Target, a MaoC family dehydratase from Pseudomonadota (possibly one domain of it): MMTEVYTYDDFAVGQVLHSPRSLVIDCARIIAFGEEFDPQPAHLSEALAAKSQFGELVASGWHTGCVSMRLATETYRIADGGMGAGIEKMNWLRPVKPGDALRVEVTILAMRPSRSRPDRGLLTIHTRTLNQHDVAVMEMTANVLAPRRAAEVG
Starting binder, an antibody Fv (H: heavy chain, L: light chain, each numbered sequentially): VH: EVQLVESGAEVKKPGSSVKVSCMASGGSISNHVFSWVRQAPGQGLEWMGGIFLKFDLENYAQKFQGRVTITADASTSTVYMELSSLRSEDTAVYYCARLQQAEGKKGRHAGLDVWGQGTTVTVSS VL: QSALTQPASLSGSPGQSITISCSGSSSDIGALDFVSWYQQHPGKAPKLIIYDNSERPSGVSDRLSGSKSGTTASLTISGLQAEDEADYYCSSQADVLIPVFGGGTKLTVL

Every structure and every binding outcome described here was computed, not measured in a laboratory.

## Design 1: H:His109 and L:Gln93

Two substitutions were made to the starting binder: H:histidine 109 to methionine, in CDR-H3, and L:glutamine 93 to isoleucine, in CDR-L3. The histidine side chain had hydrogen-bonded to the backbone of the target's Phe11 and rested against its Ala12 and Met111. The glutamine had only grazed the target's Val13.

The model suggested that this pair left affinity for the target far lower than before, so the starting binder remained the running best. The new interface was not predicted with confidence, so no replacement contacts could be read. Methionine cannot readily replace histidine's hydrogen bond, which may have contributed, but the pair was not separated.

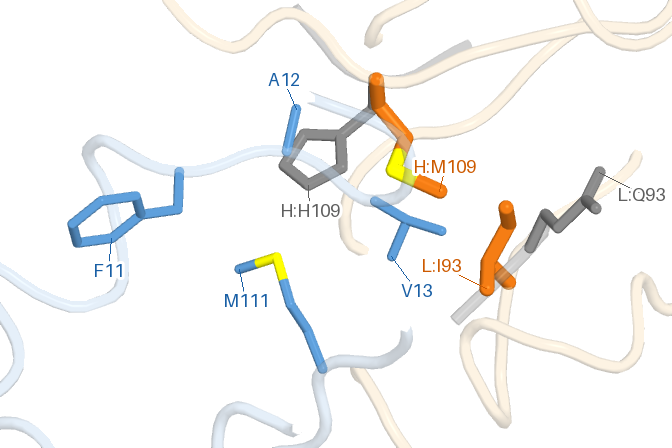
H:histidine 109 to methionine and L:glutamine 93 to isoleucine, laid onto the earlier design's pose (old side chains gray, new ones orange, target residues blue), with target Phe11, Ala12, Val13 and Met111. Each close-up shows one of several predicted models, with close polar atoms joined by dashes; a bond that most other predictions lack is treated as absent in the text.

## Design 2: H:Lys54

From the same starting binder, H:lysine 54 to tryptophan was tried alone in CDR-H2. The lysine had formed a salt bridge with the target's Glu105, although the positive charge of the target's Arg128 also lay close by.

For this binder, the substitution was predicted to hinder binding severely, and it was not kept. The model gave no dependable placement for the tryptophan. A likely reason is charge: tryptophan is neutral and cannot form the salt bridge with Glu105.

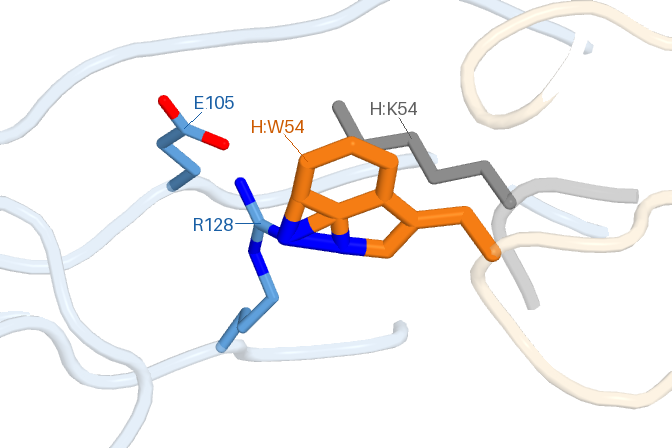
H:lysine 54 to tryptophan, with target Glu105 and Arg128.

## Design 3: L:Phe34 and L:Val96

The starting binder next received L:phenylalanine 34 to leucine, in CDR-L1, and L:valine 96 to proline, in CDR-L3. The phenylalanine had packed against the target's Met111. The valine had covered the target's Val13 and Leu109, while its backbone paired with that of Leu109.

Entry L:phenylalanine 34 to leucine with L:valine 96 to proline — predicted effect: strongly unfavorable for binding. The running best was unchanged, and the new contacts could not be assigned reliably. Proline is poorly suited to backbone pairing, which may have mattered at L:96, but the leucine's share is unknown.

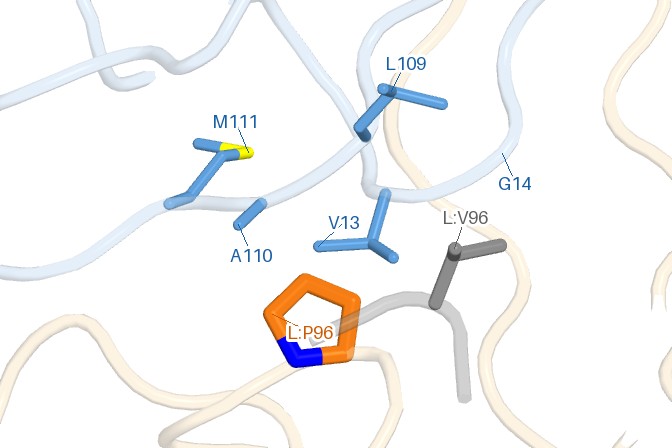
L:valine 96 to proline, laid onto the earlier design's pose, with target Val13, Gly14, Leu109, Ala110 and Met111.

## Design 4: H:Gln101 and L:Phe34

Still from the starting binder, H:glutamine 101 to methionine, in CDR-H3, was combined with L:phenylalanine 34 to isoleucine. The glutamine had made no lasting contact with the target; the phenylalanine had packed against Met111.

Together, the substitutions likely made the binder, relative to the running best, a much tighter binder by prediction. Both were carried forward. H:Met101 now lay against the target's Gly14, while L:Ile34 had no steady contact. Elsewhere, H:Phe52 and H:Phe55 gained contact with Leu109, and H:Lys54 with Arg128. The added nonpolar contact from methionine is a plausible contributor, though the pair was never split.

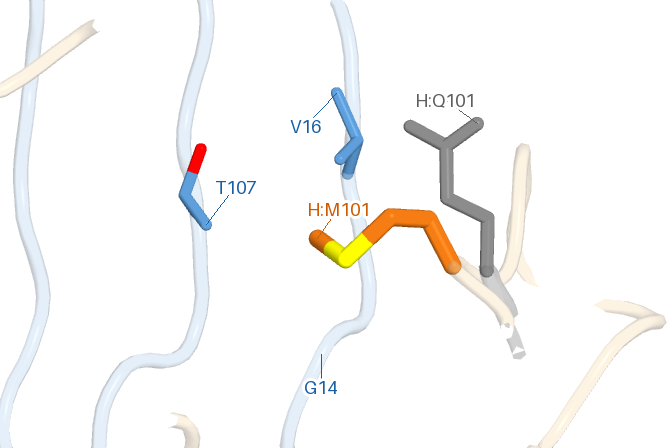
H:glutamine 101 to methionine, with target Gly14, Val16 and Thr107.

## Design 5: H:Ala102 and L:Asp95

The new running best was given H:alanine 102 to leucine, in CDR-H3, and L:aspartate 95 to leucine, in CDR-L3. The alanine had paired through its backbone with the target's Gly14 and Val16. The aspartate had packed against Ala110.

Curator note — with both leucines in place, the binder plausibly bound the target much worse, according to the model. Neither was kept, and the predicted pose was too uncertain to show what the leucines touched. The extra bulk at H:102 may have disturbed the backbone pairing, but either substitution could have been responsible.

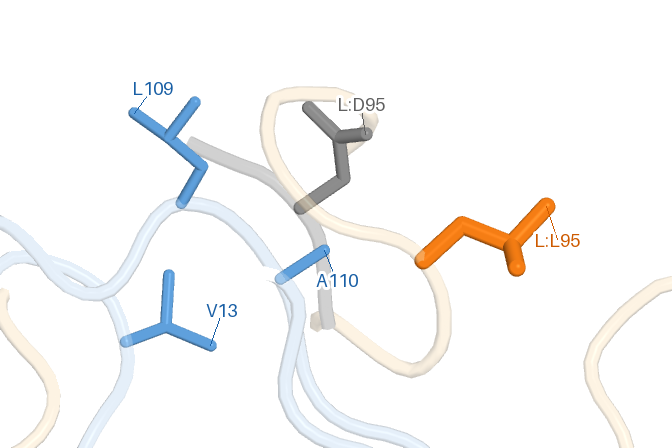
L:aspartate 95 to leucine, laid onto the earlier design's pose, with target Val13, Leu109 and Ala110.

## Design 6: H:Phe55

A single substitution in CDR-H2, H:phenylalanine 55 to leucine, was made to the running best. The phenylalanine had packed against the target's Thr107, Leu109 and His126.

Predicted consequence of H:phenylalanine 55 to leucine: greatly strengthened binding. The leucine was carried forward. It kept Thr107 and His126 but not Leu109, and two neighboring contacts also disappeared: H:Phe52 with Leu109 and L:Asp95 with Ala110. The contact list therefore does not explain the gain. A smaller nonpolar side chain may simply have fitted better.

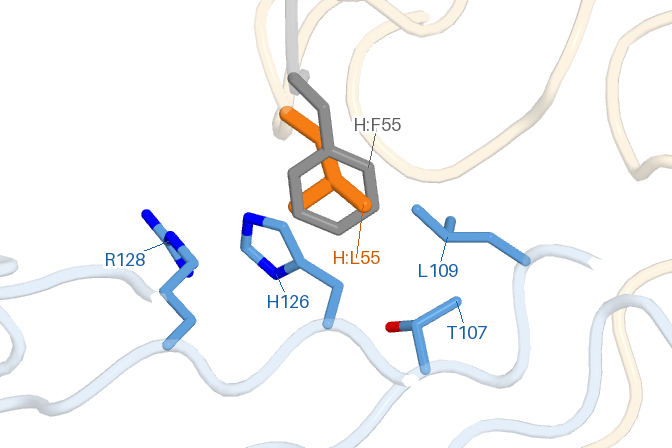
H:phenylalanine 55 to leucine, with target Thr107, Leu109, His126 and Arg128.

## Design 7: H:Lys105 and L:Val96

With H:Leu55 in place, H:lysine 105 to threonine, in CDR-H3, was paired with L:valine 96 to tyrosine. The lysine had packed against the target's Tyr6 and Leu17, with its backbone hydrogen-bonded to Gln15. The valine had covered Val13 and Leu109 and paired through its backbone with Leu109.

The model suggested that these substitutions left affinity far lower than before, and the running best stood. Threonine kept the backbone bond to Gln15 but lost the packing on Tyr6 and Leu17, perhaps because it is shorter. L:Tyr96 kept its Leu109 contacts but lost Val13. The two effects could not be separated.

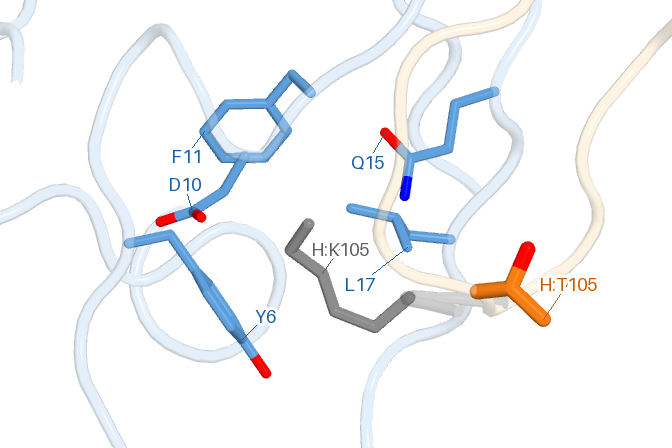
H:lysine 105 to threonine, with target Tyr6, Asp10, Phe11, Gln15 and Leu17.

## Design 8: H:Lys105 and L:Leu32

The running best next received H:lysine 105 to leucine and L:leucine 32 to isoleucine, the latter in CDR-L1. The lysine's contacts were those just described, with Tyr6, Leu17 and Gln15. L:Leu32 had no steady contact with the target.

For this binder, the pair was predicted to be about binding-neutral, and it was not carried forward. H:Leu105 preserved all three contacts, and L:Ile32 still touched nothing steadily. The similar packing may account for the similar result, suggesting that a positive charge at H:105 was not essential.

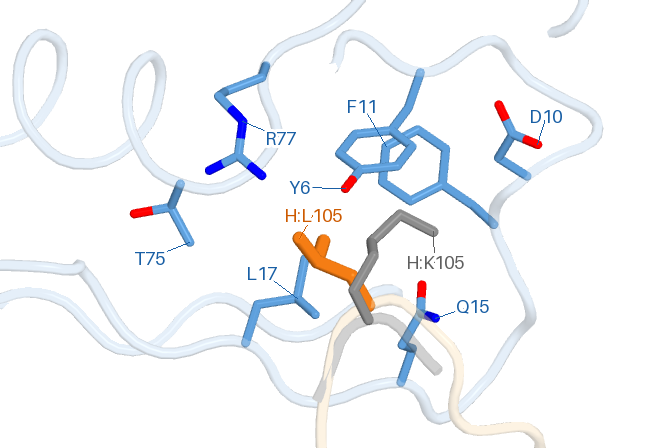
H:lysine 105 to leucine, with target Tyr6, Asp10, Phe11, Gln15, Leu17, Thr75 and Arg77.

## Design 9: L:Asp95

L:aspartate 95 to threonine was tested alone on the running best. In this version the aspartate had made only marginal contact with the target's Val13, Leu109 and Ala110.

Entry L:aspartate 95 to threonine — predicted effect: unfavorable for binding. Aspartate was retained. The threonine packed on Ala110, but the neighboring L:Ala94 lost its backbone pairing with Met111. That loss may have outweighed the added contact.

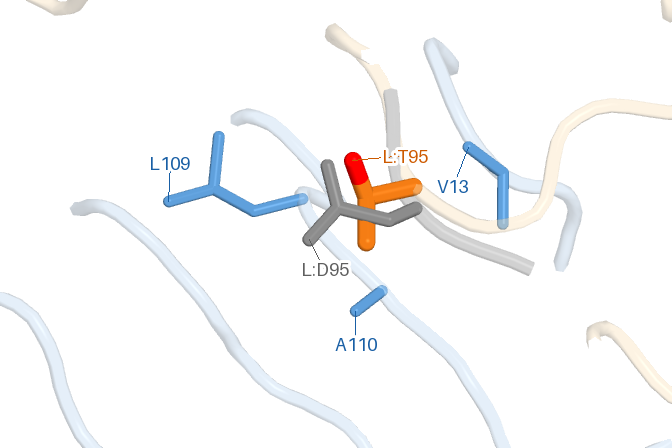
L:aspartate 95 to threonine, with target Val13, Leu109 and Ala110.

## Design 10: H:Leu55 to glutamate

H:leucine 55 to glutamate was tried alone on the running best. The leucine had packed against the target's Thr107 and His126.

The substitution likely made the binder, relative to the running best, a much looser binder by prediction, so leucine stayed. Glutamate gained a hydrogen bond to His126 and kept packing there, but no longer packed on Thr107. It also sat near the target's Glu139, and repulsion between the two negative charges is a likely cost. Contacts gained by H:Phe52 and L:Asp95 did not offset the predicted loss.

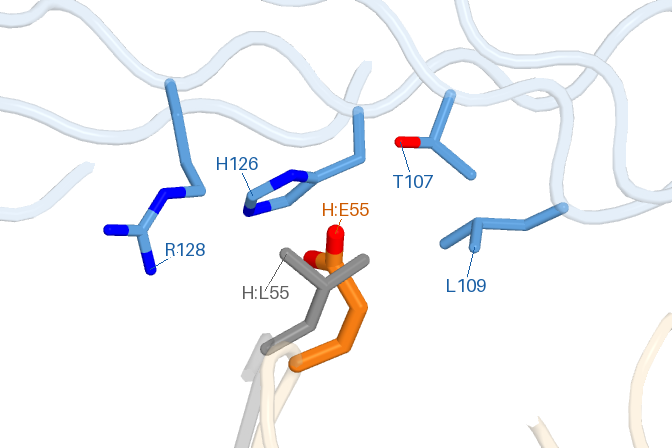
H:leucine 55 to glutamate, with target Thr107, Leu109, His126 and Arg128.

## Design 11: H:Leu55 and L:Val96

Two nonpolar exchanges were made to the running best: H:leucine 55 to methionine and L:valine 96 to isoleucine. The leucine had touched Thr107 and His126; the valine had packed on Val13 and Leu109 and paired with Leu109's backbone.

Curator note — with both in place, the binder plausibly bound the target worse, as modelled. Neither was kept. Methionine held both of leucine's contacts, while isoleucine kept the valine's and added Gly14. The contacts do not explain the decline, and the pair leaves its source open.

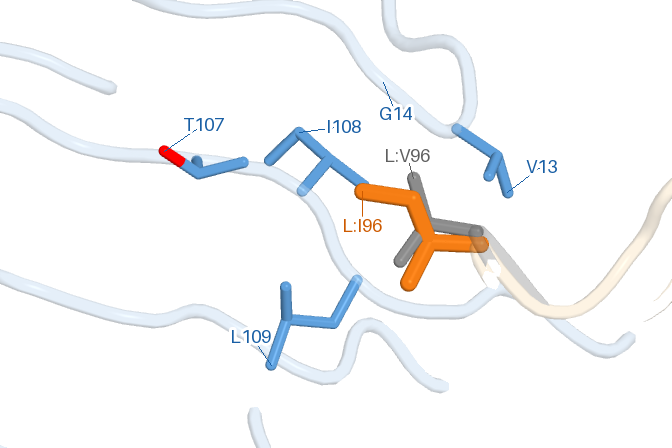
L:valine 96 to isoleucine, with target Val13, Gly14, Thr107, Ile108 and Leu109.

## Design 12: H:Leu55 to proline

H:leucine 55 to proline was made alone on the running best, again replacing a side chain that had packed on the target's Thr107 and His126.

Predicted consequence of H:leucine 55 to proline: weakened binding. The leucine was retained. Proline still met His126 but lost Thr107, which may reflect its smaller nonpolar surface. New contacts elsewhere, including H:Arg108 and L:Ile34 with the target's Ala12, did not rescue the prediction.

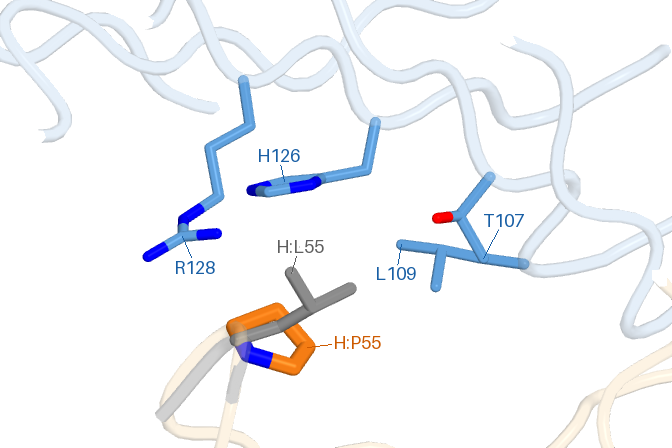
H:leucine 55 to proline, with target Thr107, Leu109, His126 and Arg128.

## Design 13: H:Lys105 and L:Ile34

The running best received H:lysine 105 to tyrosine and L:isoleucine 34 to phenylalanine, the latter restoring the starting residue. The lysine had packed on Tyr6 and Leu17, with a backbone bond to Gln15; the isoleucine had made no steady contact.

The model suggested that this pair left affinity higher than before, and both substitutions were carried forward. H:Tyr105 kept the lysine's contacts, packed on the target's Arg77, and hydrogen-bonded to Arg77 and to the backbone of Thr75. L:Phe34 packed on Ala12, Val13 and Met111. Tyrosine's combination of aromatic surface and polar group plausibly helped, but the phenylalanine may have contributed too.

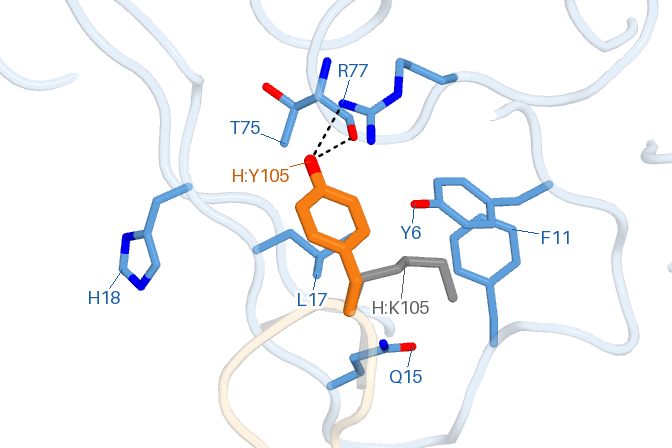
H:lysine 105 to tyrosine, with target Tyr6, Phe11, Gln15, Leu17, His18, Thr75 and Arg77.

## Design 14: H:Gly104 and L:Ala94

On the updated running best, H:glycine 104 to alanine, in CDR-H3, was joined with L:alanine 94 to glycine, in CDR-L3. The glycine backbone had bonded to the target's Gln15 and paired with Val16; the alanine backbone had paired with Met111.

For this binder, the two substitutions were predicted to hinder binding, and neither was kept. H:Ala104 retained the Gln15 bond but lost the Val16 pairing, while L:Gly94 kept its pairing. L:Phe34 also lost contact with Ala12 and Val13. The lost backbone pairing may have contributed, though the pair was not resolved.

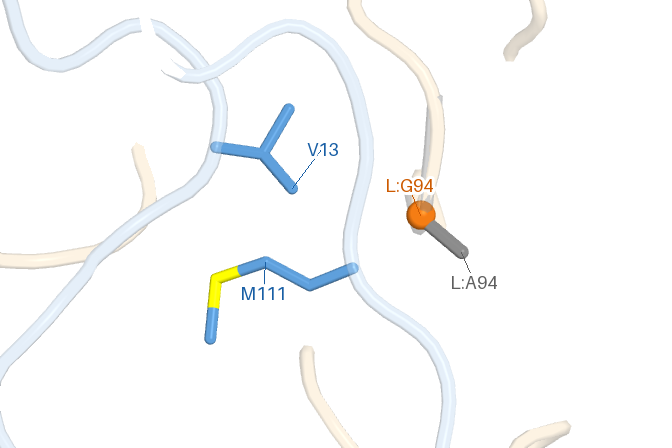
L:alanine 94 to glycine, with target Val13 and Met111.

## Design 15: H:Phe52 and H:Glu103

H:phenylalanine 52 to leucine, in CDR-H2, and H:glutamate 103 to asparagine, in CDR-H3, were added to the running best. The phenylalanine had only brushed the target's Thr107. The glutamate had packed on Val16 and hydrogen-bonded to His18.

Entry H:phenylalanine 52 to leucine with H:glutamate 103 to asparagine — predicted effect: roughly neutral for binding. The running best was left as it was. H:Leu52 had no steady contact, and H:Asn103 lost Val16 but kept the His18 bond. That retained polar contact may have helped limit any loss.

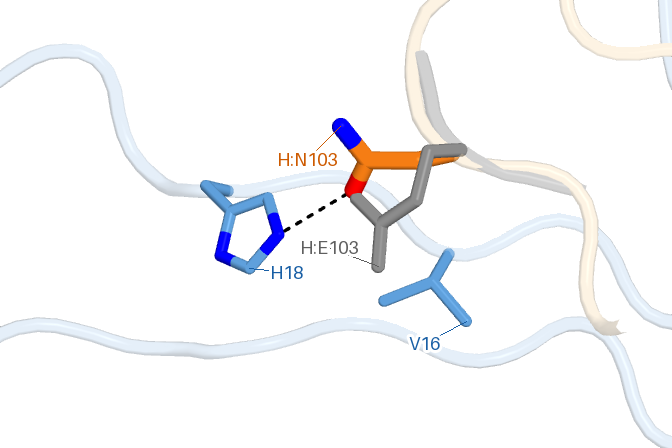
H:glutamate 103 to asparagine, with target Val16 and His18.

## Design 16: H:Leu55 to serine

H:leucine 55 to serine was tested alone on the running best. The leucine had still been packing on the target's Thr107 and His126.

The substitution likely made the binder, relative to the running best, a looser binder by prediction, and it was not carried forward. Serine hydrogen-bonded to His126 and packed there, but lost Thr107. Its small, polar side chain offers less nonpolar surface, a plausible reason for the decline.

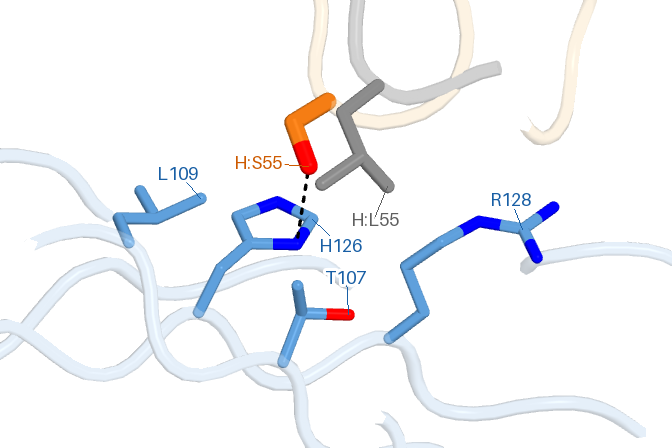
H:leucine 55 to serine, with target Thr107, Leu109, His126 and Arg128.

## The overall best

The best predicted design was the one reached in Design 13. It differed from the starting binder by H:Met101, H:Leu55 and H:Tyr105, with L:Phe34 back at its original identity. It was predicted to bind far better than the start.

Final binder: VH: EVQLVESGAEVKKPGSSVKVSCMASGGSISNHVFSWVRQAPGQGLEWMGGIFLKLDLENYAQKFQGRVTITADASTSTVYMELSSLRSEDTAVYYCARLQMAEGYKGRHAGLDVWGQGTTVTVSS VL: QSALTQPASLSGSPGQSITISCSGSSSDIGALDFVSWYQQHPGKAPKLIIYDNSERPSGVSDRLSGSKSGTTASLTISGLQAEDEADYYCSSQADVLIPVFGGGTKLTVL

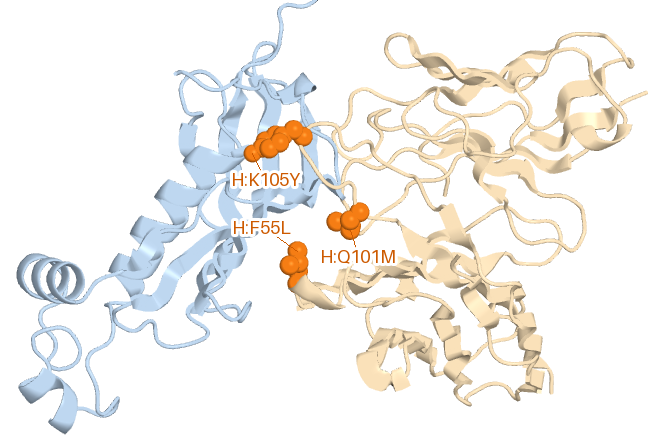
The whole final complex, with the target pale blue, the binder pale orange, and side chains that differ from the start shown as orange spheres.

## What this target wants from a binder

The predictions favor a medium-sized nonpolar side chain at H:55, beside the target's Thr107 and His126. Leucine surpassed phenylalanine there, while glutamate, proline and serine each fared worse alone; methionine was tested only in a pair. At H:54, they favor a positive charge facing Glu105 over a neutral aromatic.

At H:105, the target appears to suit a side chain that reaches Tyr6 and Leu17. Tyrosine adds polar contacts near Thr75 and Arg77, but its benefit was never isolated from that of L:Phe34. H:Met101 is favored with similar doubt, having arrived alongside another substitution.

Backbone pairing by H:Ala102, H:Gly104, L:Ala94 and L:Val96 links the binder to the strands. Keeping small residues at the first three and valine at the fourth is the cautious choice, although changes there were tested only in pairs. H:His109 also merits keeping, with the same caution. L:Asp95 is better supported, since threonine alone was predicted to weaken binding.

The things to avoid are negative charge at H:55, loss of positive charge at H:54, and judging a substitution by its number of contacts alone.